The binding site on ribonuclease VapC from Actinomycetes posed a mixed chemical problem. Greasy phenylalanine, valine and isoleucine side chains lay beside a cluster of arginines and an acidic glutamate, so a binder had to cover hydrophobic surface while accommodating charges of both signs. All structures and binding outcomes here were predicted by computer, and none was measured.

The target sequence: MIALDTNVLSELFTPVPHPDVVAWRRAHLGETVITAVTKAEILYGIEKLPEGRRRRRFEVVIRETFAAHTPSAVLPFDDAAAAEYARIVAHRESIGRPISVPDAQIAAICASQDVPLATRNVRDFEETGIVVLDPFVGQGST

The starting design, a 63-residue minibinder: MSEKDYLKALFNFVDSLGFDFPEGIQEEFEELFEELESLESIDEQESDELFRRLVRIIREARR

Predicted starting complex, target first:
Amino acid sequence: MIALDTNVLSELFTPVPHPDVVAWRRAHLGETVITAVTKAEILYGIEKLPEGRRRRRFEVVIRETFAAHTPSAVLPFDDAAAAEYARIVAHRESIGRPISVPDAQIAAICASQDVPLATRNVRDFEETGIVVLDPFVGQGST
Amino acid sequence: MSEKDYLKALFNFVDSLGFDFPEGIQEEFEELFEELESLESIDEQESDELFRRLVRIIREARR
């Protein structure tokens, strides 16, 4: 299982997504999940849309899609993640590279579940102890 | 943004979450996307029809 970050999902939301991201996603069909923090970011983005038919359509699709997900498709911030969060934040502060709260929460969830994170912002997740994949660069590059 | 572009964004959102659709539903999802891509533009009636088909596919995937 691989957790998708918001920037990877945002790319897939666009009408003409980056071909390498599309190919990467299709190669990992049935293997991807999101964190509860990423779900919150998606829902927040919908709340910011102007009122209208298009917003209502997004709301319907989002509600139905999450209702169709299995419980394992959205990784929680639980007690194990809380322990990882404390470790990650303290470590990043000790090396002078503080991490944002949302990124630390995402990294903590991924670490607690031993799940890699797919993100464009690989540098933001350095020194967190998680495996990070960048779909924008391709997996087989040497 | 055109109606086609907004429908593509909805489709891409569903696709991005990595549903493990049953084989028959996966084929129907792919056929819907190909139909959307083949249209140069869509009017409101076509948009409503394509949207309802997408929602039906998502609901079927709940099984």

Each round mutated the current lead, which at first was this starting design.

## Round 1: R62I

The binder's Arg62, in its third helix, rested against the target's Ala67 and Ala68. The model predicted impaired binding for R62I, so it was dropped. Isoleucine touched only Ala68, perhaps because its shorter, branched side chain had less reach.

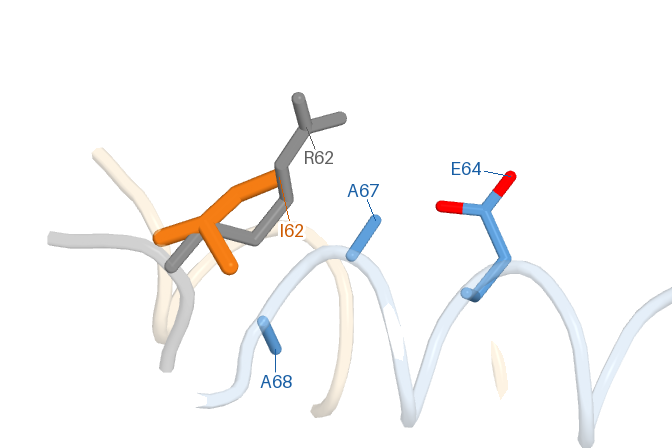
R62I beside the target's Glu64, Ala67 and Ala68, with the old side chain gray, the new one orange and target residues blue. Throughout, dashed lines are the polar contacts of just the one model drawn; the text goes by what most predictions agree on, which may be fewer bonds.

## Round 2: F51H/R59E

In the same helix, Phe51 lay against the target's Arg57 and Val60, while Arg59 formed a salt bridge with its Glu64. The predicted effect of F51H/R59E was detrimental, and neither mutation was kept. His51 lost Val60, and Glu59 placed a negative charge near Glu64. Either could have been responsible.

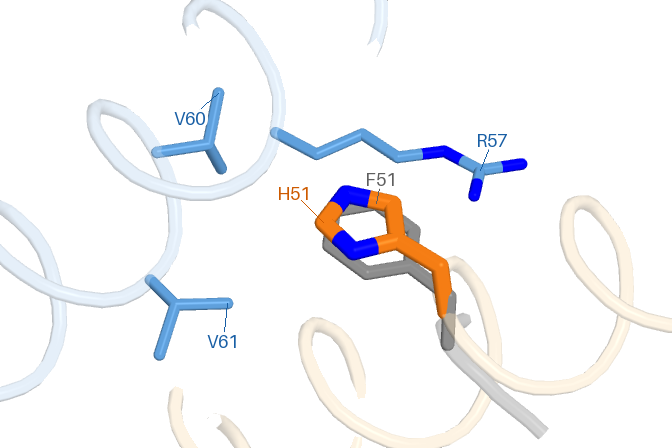
F51H with the target's Arg57, Val60 and Val61.

## Round 3: V14A

Val14, in the binder's first helix, only grazed the target's Val61 and Thr65. The computed call on V14A was better, making it the current lead.

Alanine itself merely brushed Val61, but its neighbors gained contacts. The binder's Phe13 reached the target's Phe58, its Phe21 met Thr65, and its Leu17 made a backbone hydrogen bond to His69. Although a few contacts elsewhere disappeared, trimming the side chain probably let this region seat more comfortably.

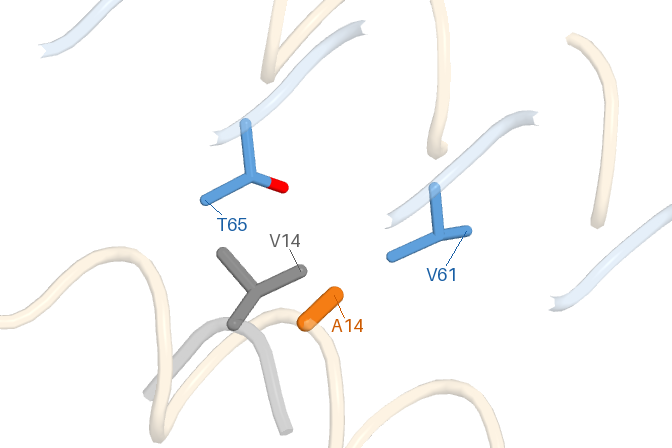
V14A with the target's Val61 and Thr65.

## Round 4: I58V

The binder's Ile58, in the third helix, touched the target's Val61, Glu64 and Thr65. The I58V variant was predicted to bind about as well as the current lead, which stayed. Valine lost only Val61, suggesting that this contact mattered little.

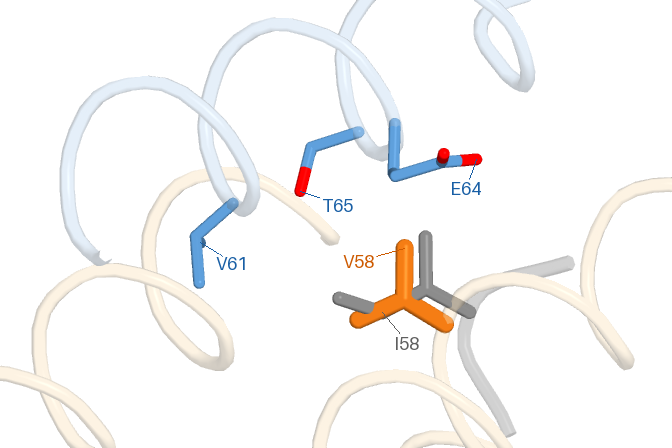
I58V with the target's Val61, Glu64 and Thr65.

## Round 5: Y6Q/R62W

Tyr6, in the first helix, nestled against the target's Arg54, Arg57 and Phe58. The binder's Arg62 by now paired with Glu64 and touched Ala68. Y6Q/R62W underperformed the current lead in the model and was discarded. Gln6 scarcely reached Arg54, while Trp62 added His69 but gave up the salt bridge. Lost aromatic packing and lost charge were both plausible causes.

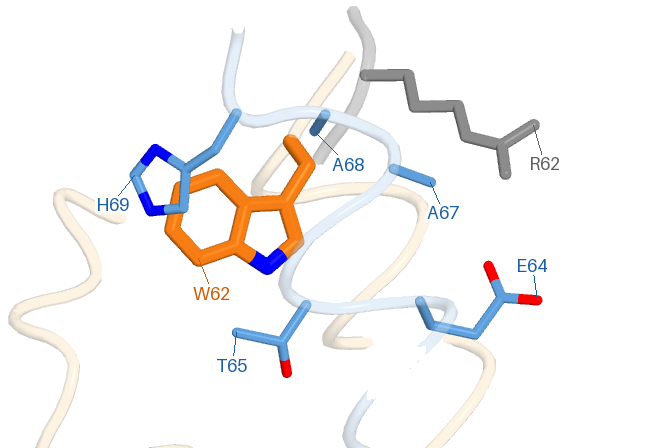
R62W with the target's Glu64, Ala68 and His69.

## Round 6: N12M/F19N

The binder's Asn12 hydrogen-bonded to the backbone of the target's Thr14. Phe19, in the loop after the first helix, covered the target's Thr32, Val33, His69 and Ala73 and made a backbone hydrogen bond with Gly30.

The model indicated impaired binding for N12M/F19N, which was rejected. Met12 traded its hydrogen bond for contact with the target's Leu12 and Pro17, while Asn19 made only glancing contacts. Losing the ring's broad coverage may have hurt, though the pair could not be separated.

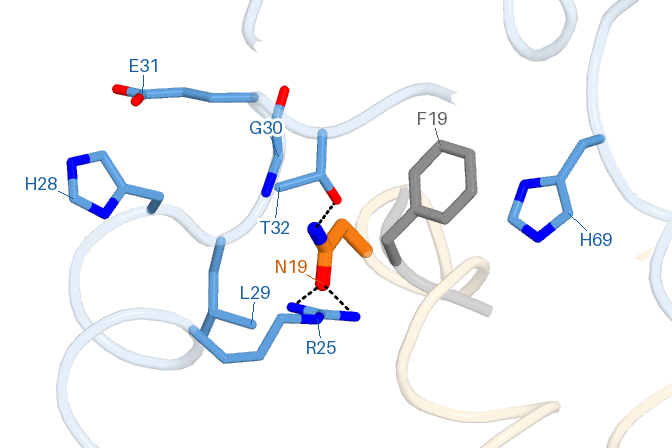
F19N with the target's Arg25, Gly30, Thr32 and His69.

## Round 7: E3Q/G18L

Near the binder's N-terminus, Glu3 formed salt bridges with the target's Arg53, Arg54 and Arg57. Loop residue Gly18 skimmed Arg25, Thr65 and His69. The computed effect of E3Q/G18L was unfavorable, so the lead stood. Neutral Gln3 lost all three bridges, and Leu18 found no real packing. The missing charge was a likely cause, although replacing a flexible glycine could also have strained the loop.

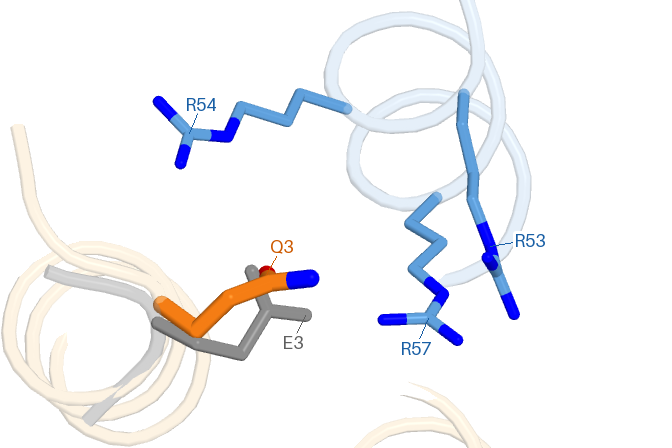
E3Q with the target's Arg53, Arg54 and Arg57.

## Round 8: R62M

This round replaced only the binder's Arg62, partner of the target's Glu64 and Ala68. The prediction for R62M came back worse, and it was set aside. Methionine, long and flexible but uncharged, kept Ala68 and lost Glu64, suggesting that arginine's charge mattered.

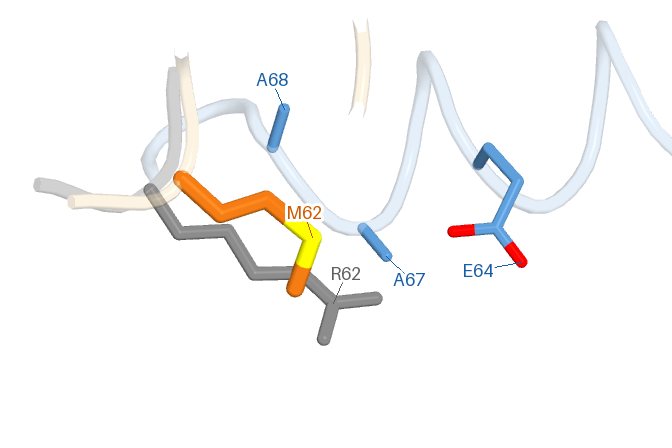
R62M with the target's Glu64, Ala67 and Ala68.

## Round 9: A14L

The binder's Ala14 had only a faint contact with the target's Val61. The A14L variant was a far weaker predicted binder than the current lead, so alanine stayed. Leucine pressed against the target's Thr65, but the binder's Phe13 lost Phe58 and its Leu17 lost the hydrogen bond to His69. Both contacts had arrived with alanine, so bulk here probably wedged the surfaces apart.

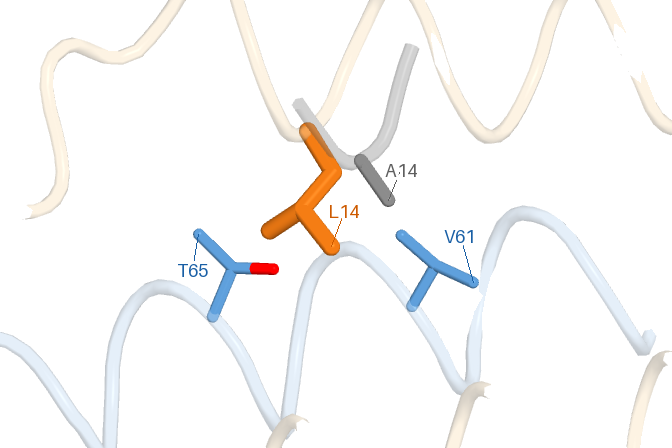
A14L with the target's Val61 and Thr65.

## Round 10: F19T/F51E

The binder's Phe19 covered the target's Thr32, Val33, His69 and Ala73, and its Phe51 lay on Arg57 and Val60. In the model, F19T/F51E fell far below the current lead and was abandoned. Thr19 touched only Gly30, and Glu51 touched Arg57 without forming a salt bridge. Removing aromatic packing from two separate patches likely explained the size of the drop.

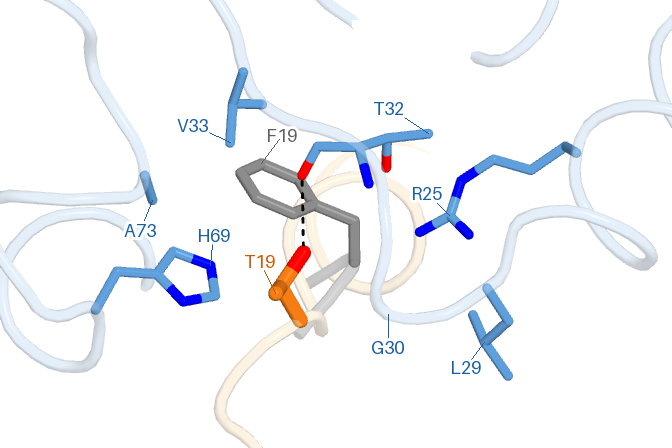
F19T with the target's Gly30, Thr32, Val33, His69 and Ala73.

## Round 11: F51G

Here the binder's Phe51, on the target's Arg57 and Val60, was changed alone. The model predicted impaired binding for F51G, and phenylalanine stayed. Glycine hardly touched Arg57 and, like histidine and glutamate before it, missed Val60. The position seemed to need a hydrophobic ring, and glycine may also have loosened the helix.

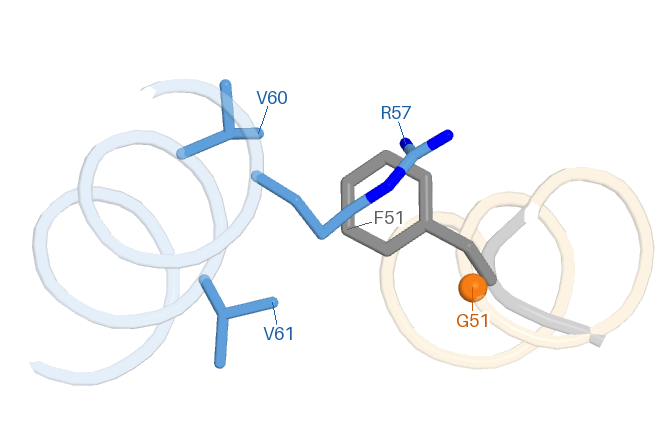
F51G with the target's Arg57, Val60 and Val61.

## Round 12: I58T

The binder's Ile58 still sat against the target's Val61, Glu64 and Thr65. The predicted effect of I58T was roughly neutral, leaving the lead unchanged. Threonine kept Glu64 and Thr65, just as valine had, so a smaller branched side chain apparently sufficed even when polar.

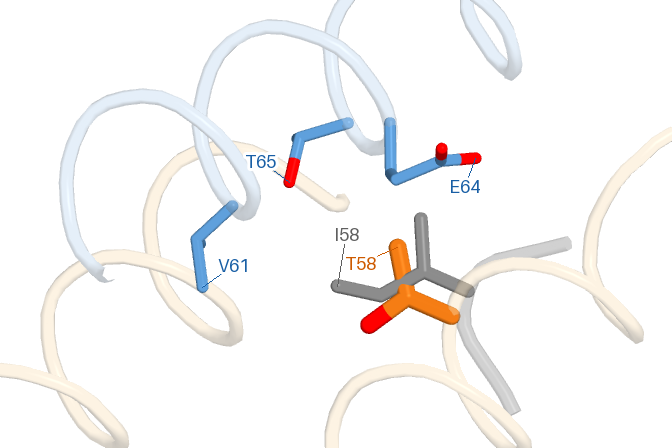
I58T with the target's Val61, Glu64 and Thr65.

## Round 13: R62Y

The binder's Arg62, bridging to the target's Glu64 and touching Ala68, became tyrosine. The computed call on R62Y was worse, and it was not retained. Like tryptophan, tyrosine reached Ala68 and His69, but the added ring contact apparently could not replace the ion pair.

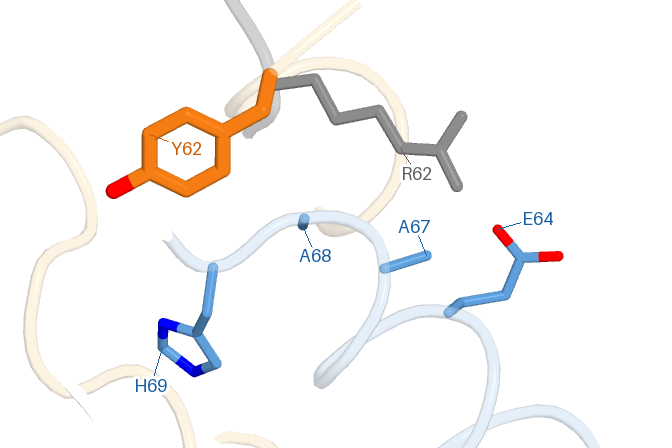
R62Y with the target's Glu64, Ala68 and His69.

## Round 14: F21H

Phe21, in the binder's loop, leaned on the target's Thr65, Ala68 and His69. The F21H variant was expected to bind more weakly than the current lead, which remained. Histidine held no consistent contact with the target, probably because its smaller, more polar ring suited this patch less well.

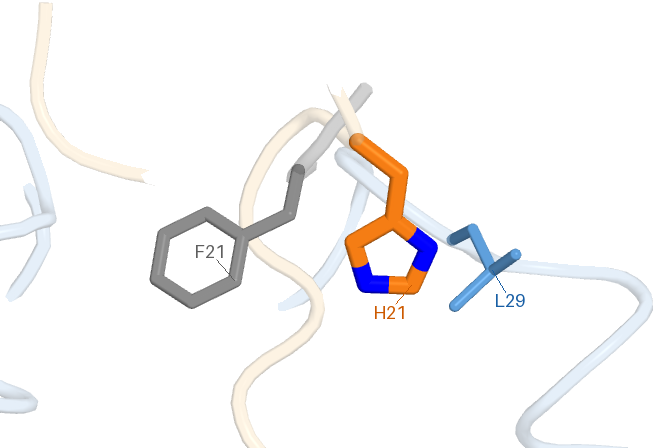
F21H with the target's Leu29, the old binder laid onto the new pose.

## Round 15: S16A/Q26R

Ser16, in the first helix, touched the target's Leu12 and Phe13, while Gln26, in the second, touched its Leu29. S16A/Q26R outperformed the current lead in the prediction and replaced it.

Both new residues kept those contacts, and Arg26 came close to the target's like-charged Arg25, so the contacts did not explain the gain. Alanine may have suited the helix and its greasy surroundings better than serine, but neither mutation was tested alone.

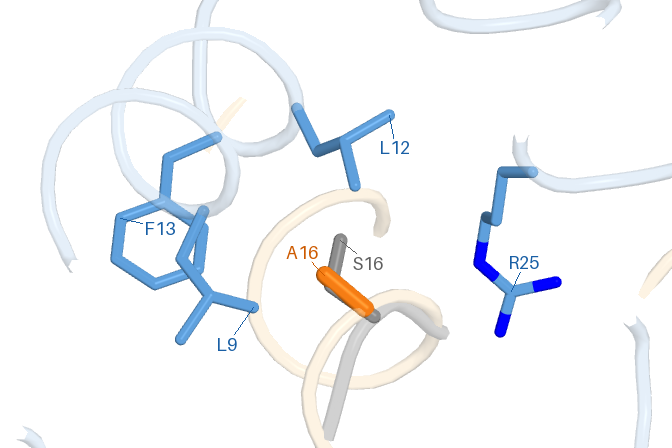
S16A with the target's Leu9, Leu12, Phe13 and Arg25.

## Round 16: R59K

The binder's Arg59 lay along the target's Glu64 and formed a salt bridge with it. The model predicted essentially unaltered binding for R59K, so arginine stayed. Lysine kept the packing without the bridge; a positive charge nearby may have been enough.

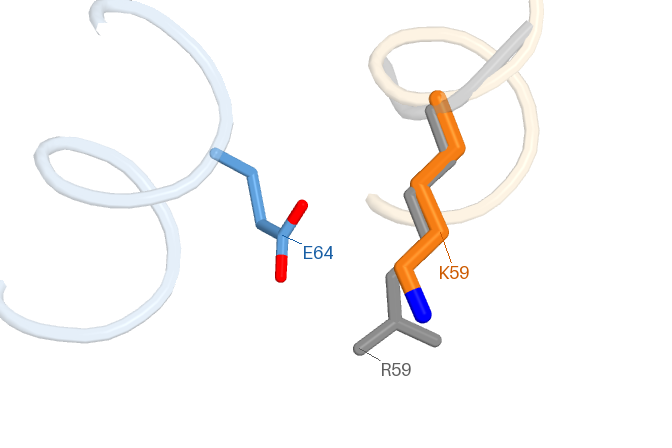
R59K with the target's Glu64.

## Round 17: L10Y/F19S

Leu10, in the first helix, fitted against the target's Arg57, Phe58 and Val61. The binder's Phe19 now covered Thr32, Ile34, His69 and Ala73. The modelled effect of L10Y/F19S was detrimental, and both were dropped. Tyr10 kept leucine's partners, whereas Ser19 hydrogen-bonded to the target's backbone at Gly30 and Thr32 but lost the ring's packing. That loss was the likelier cause, though tyrosine's bulk could have contributed.

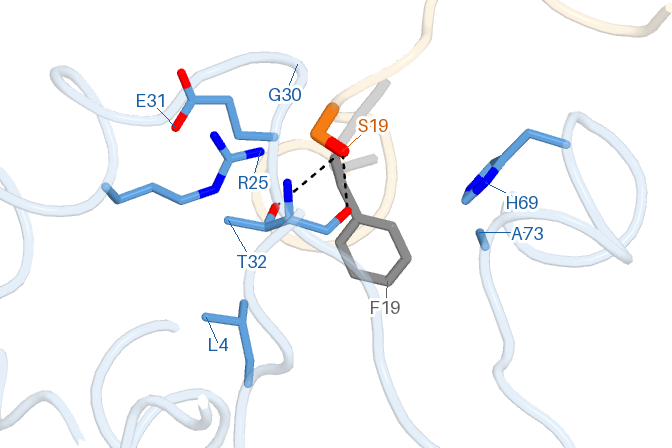
F19S with the target's Gly30, Thr32, His69 and Ala73.

## Round 18: F13T

The binder's Phe13, in the first helix, reached among the target's Phe13, Ile42, Ile46, Phe58, Val61 and Ile62. The computed call on F13T was better, and it became the current lead.

Threonine kept only the target's Phe13, Phe58 and Ile62. However, the binder's Leu17 gained the target's Phe13 and Phe66, and its Asn12 gained a hydrogen bond to the backbone of Pro15. The ring may have crowded its neighbors despite its many contacts.

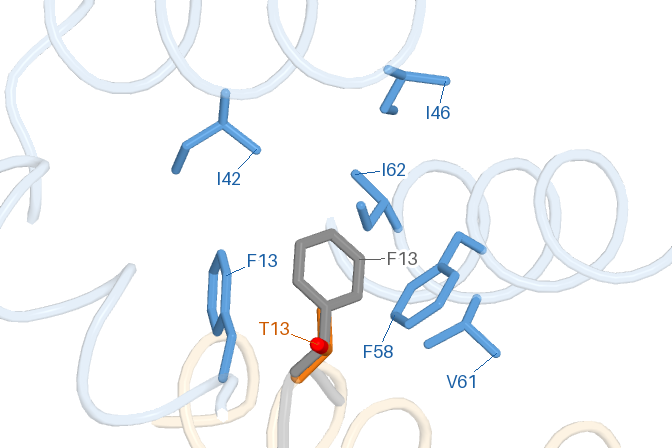
F13T with the target's Phe13, Ile42, Ile46, Phe58, Val61 and Ile62.

## What the predictions favored

The best design carried F13T/V14A/S16A/Q26R. It was predicted to bind far better than the starting design, with a confidently modelled interface.

The final sequence: MSEKDYLKALFNTADALGFDFPEGIREEFEELFEELESLESIDEQESDELFRRLVRIIREARR

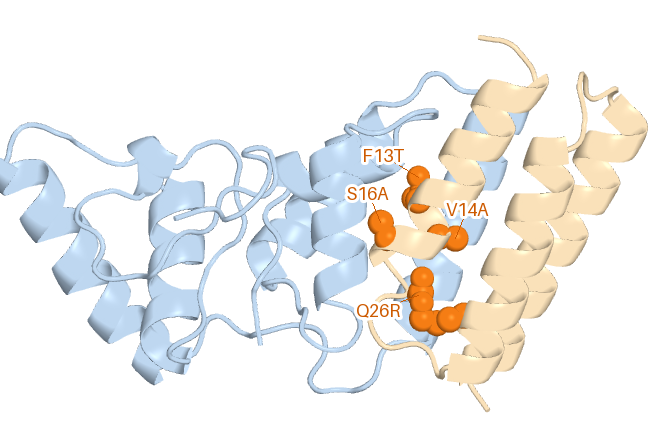
The final complex, with the target pale blue, the binder pale orange and side chains that differ from the start as orange spheres.

Against the target's hydrophobic center, the predictions favored compact binder residues: threonine at 13, alanine at 14 and, less certainly, alanine at 16. These accompanied Leu10 and Leu17, which supplied much of the greasy contact.

Around that center, they favored phenylalanine at binder position 21, against the target's Thr65 and Ala68, and at 51, against Arg57 and Val60. The binder's Phe19 and Tyr6 also looked worth keeping, though both were only changed in pairs.

Among charges, the clearest preference was for the binder's Arg62 opposite the target's Glu64. Paired mutations also hinted at keeping Glu3 by the target's arginines. Binder position 59 tolerated lysine, and 58 tolerated valine or threonine.

The predictions argued against bulk at binder position 14, small or polar replacements for the outer aromatic rings, and an uncharged residue at 62.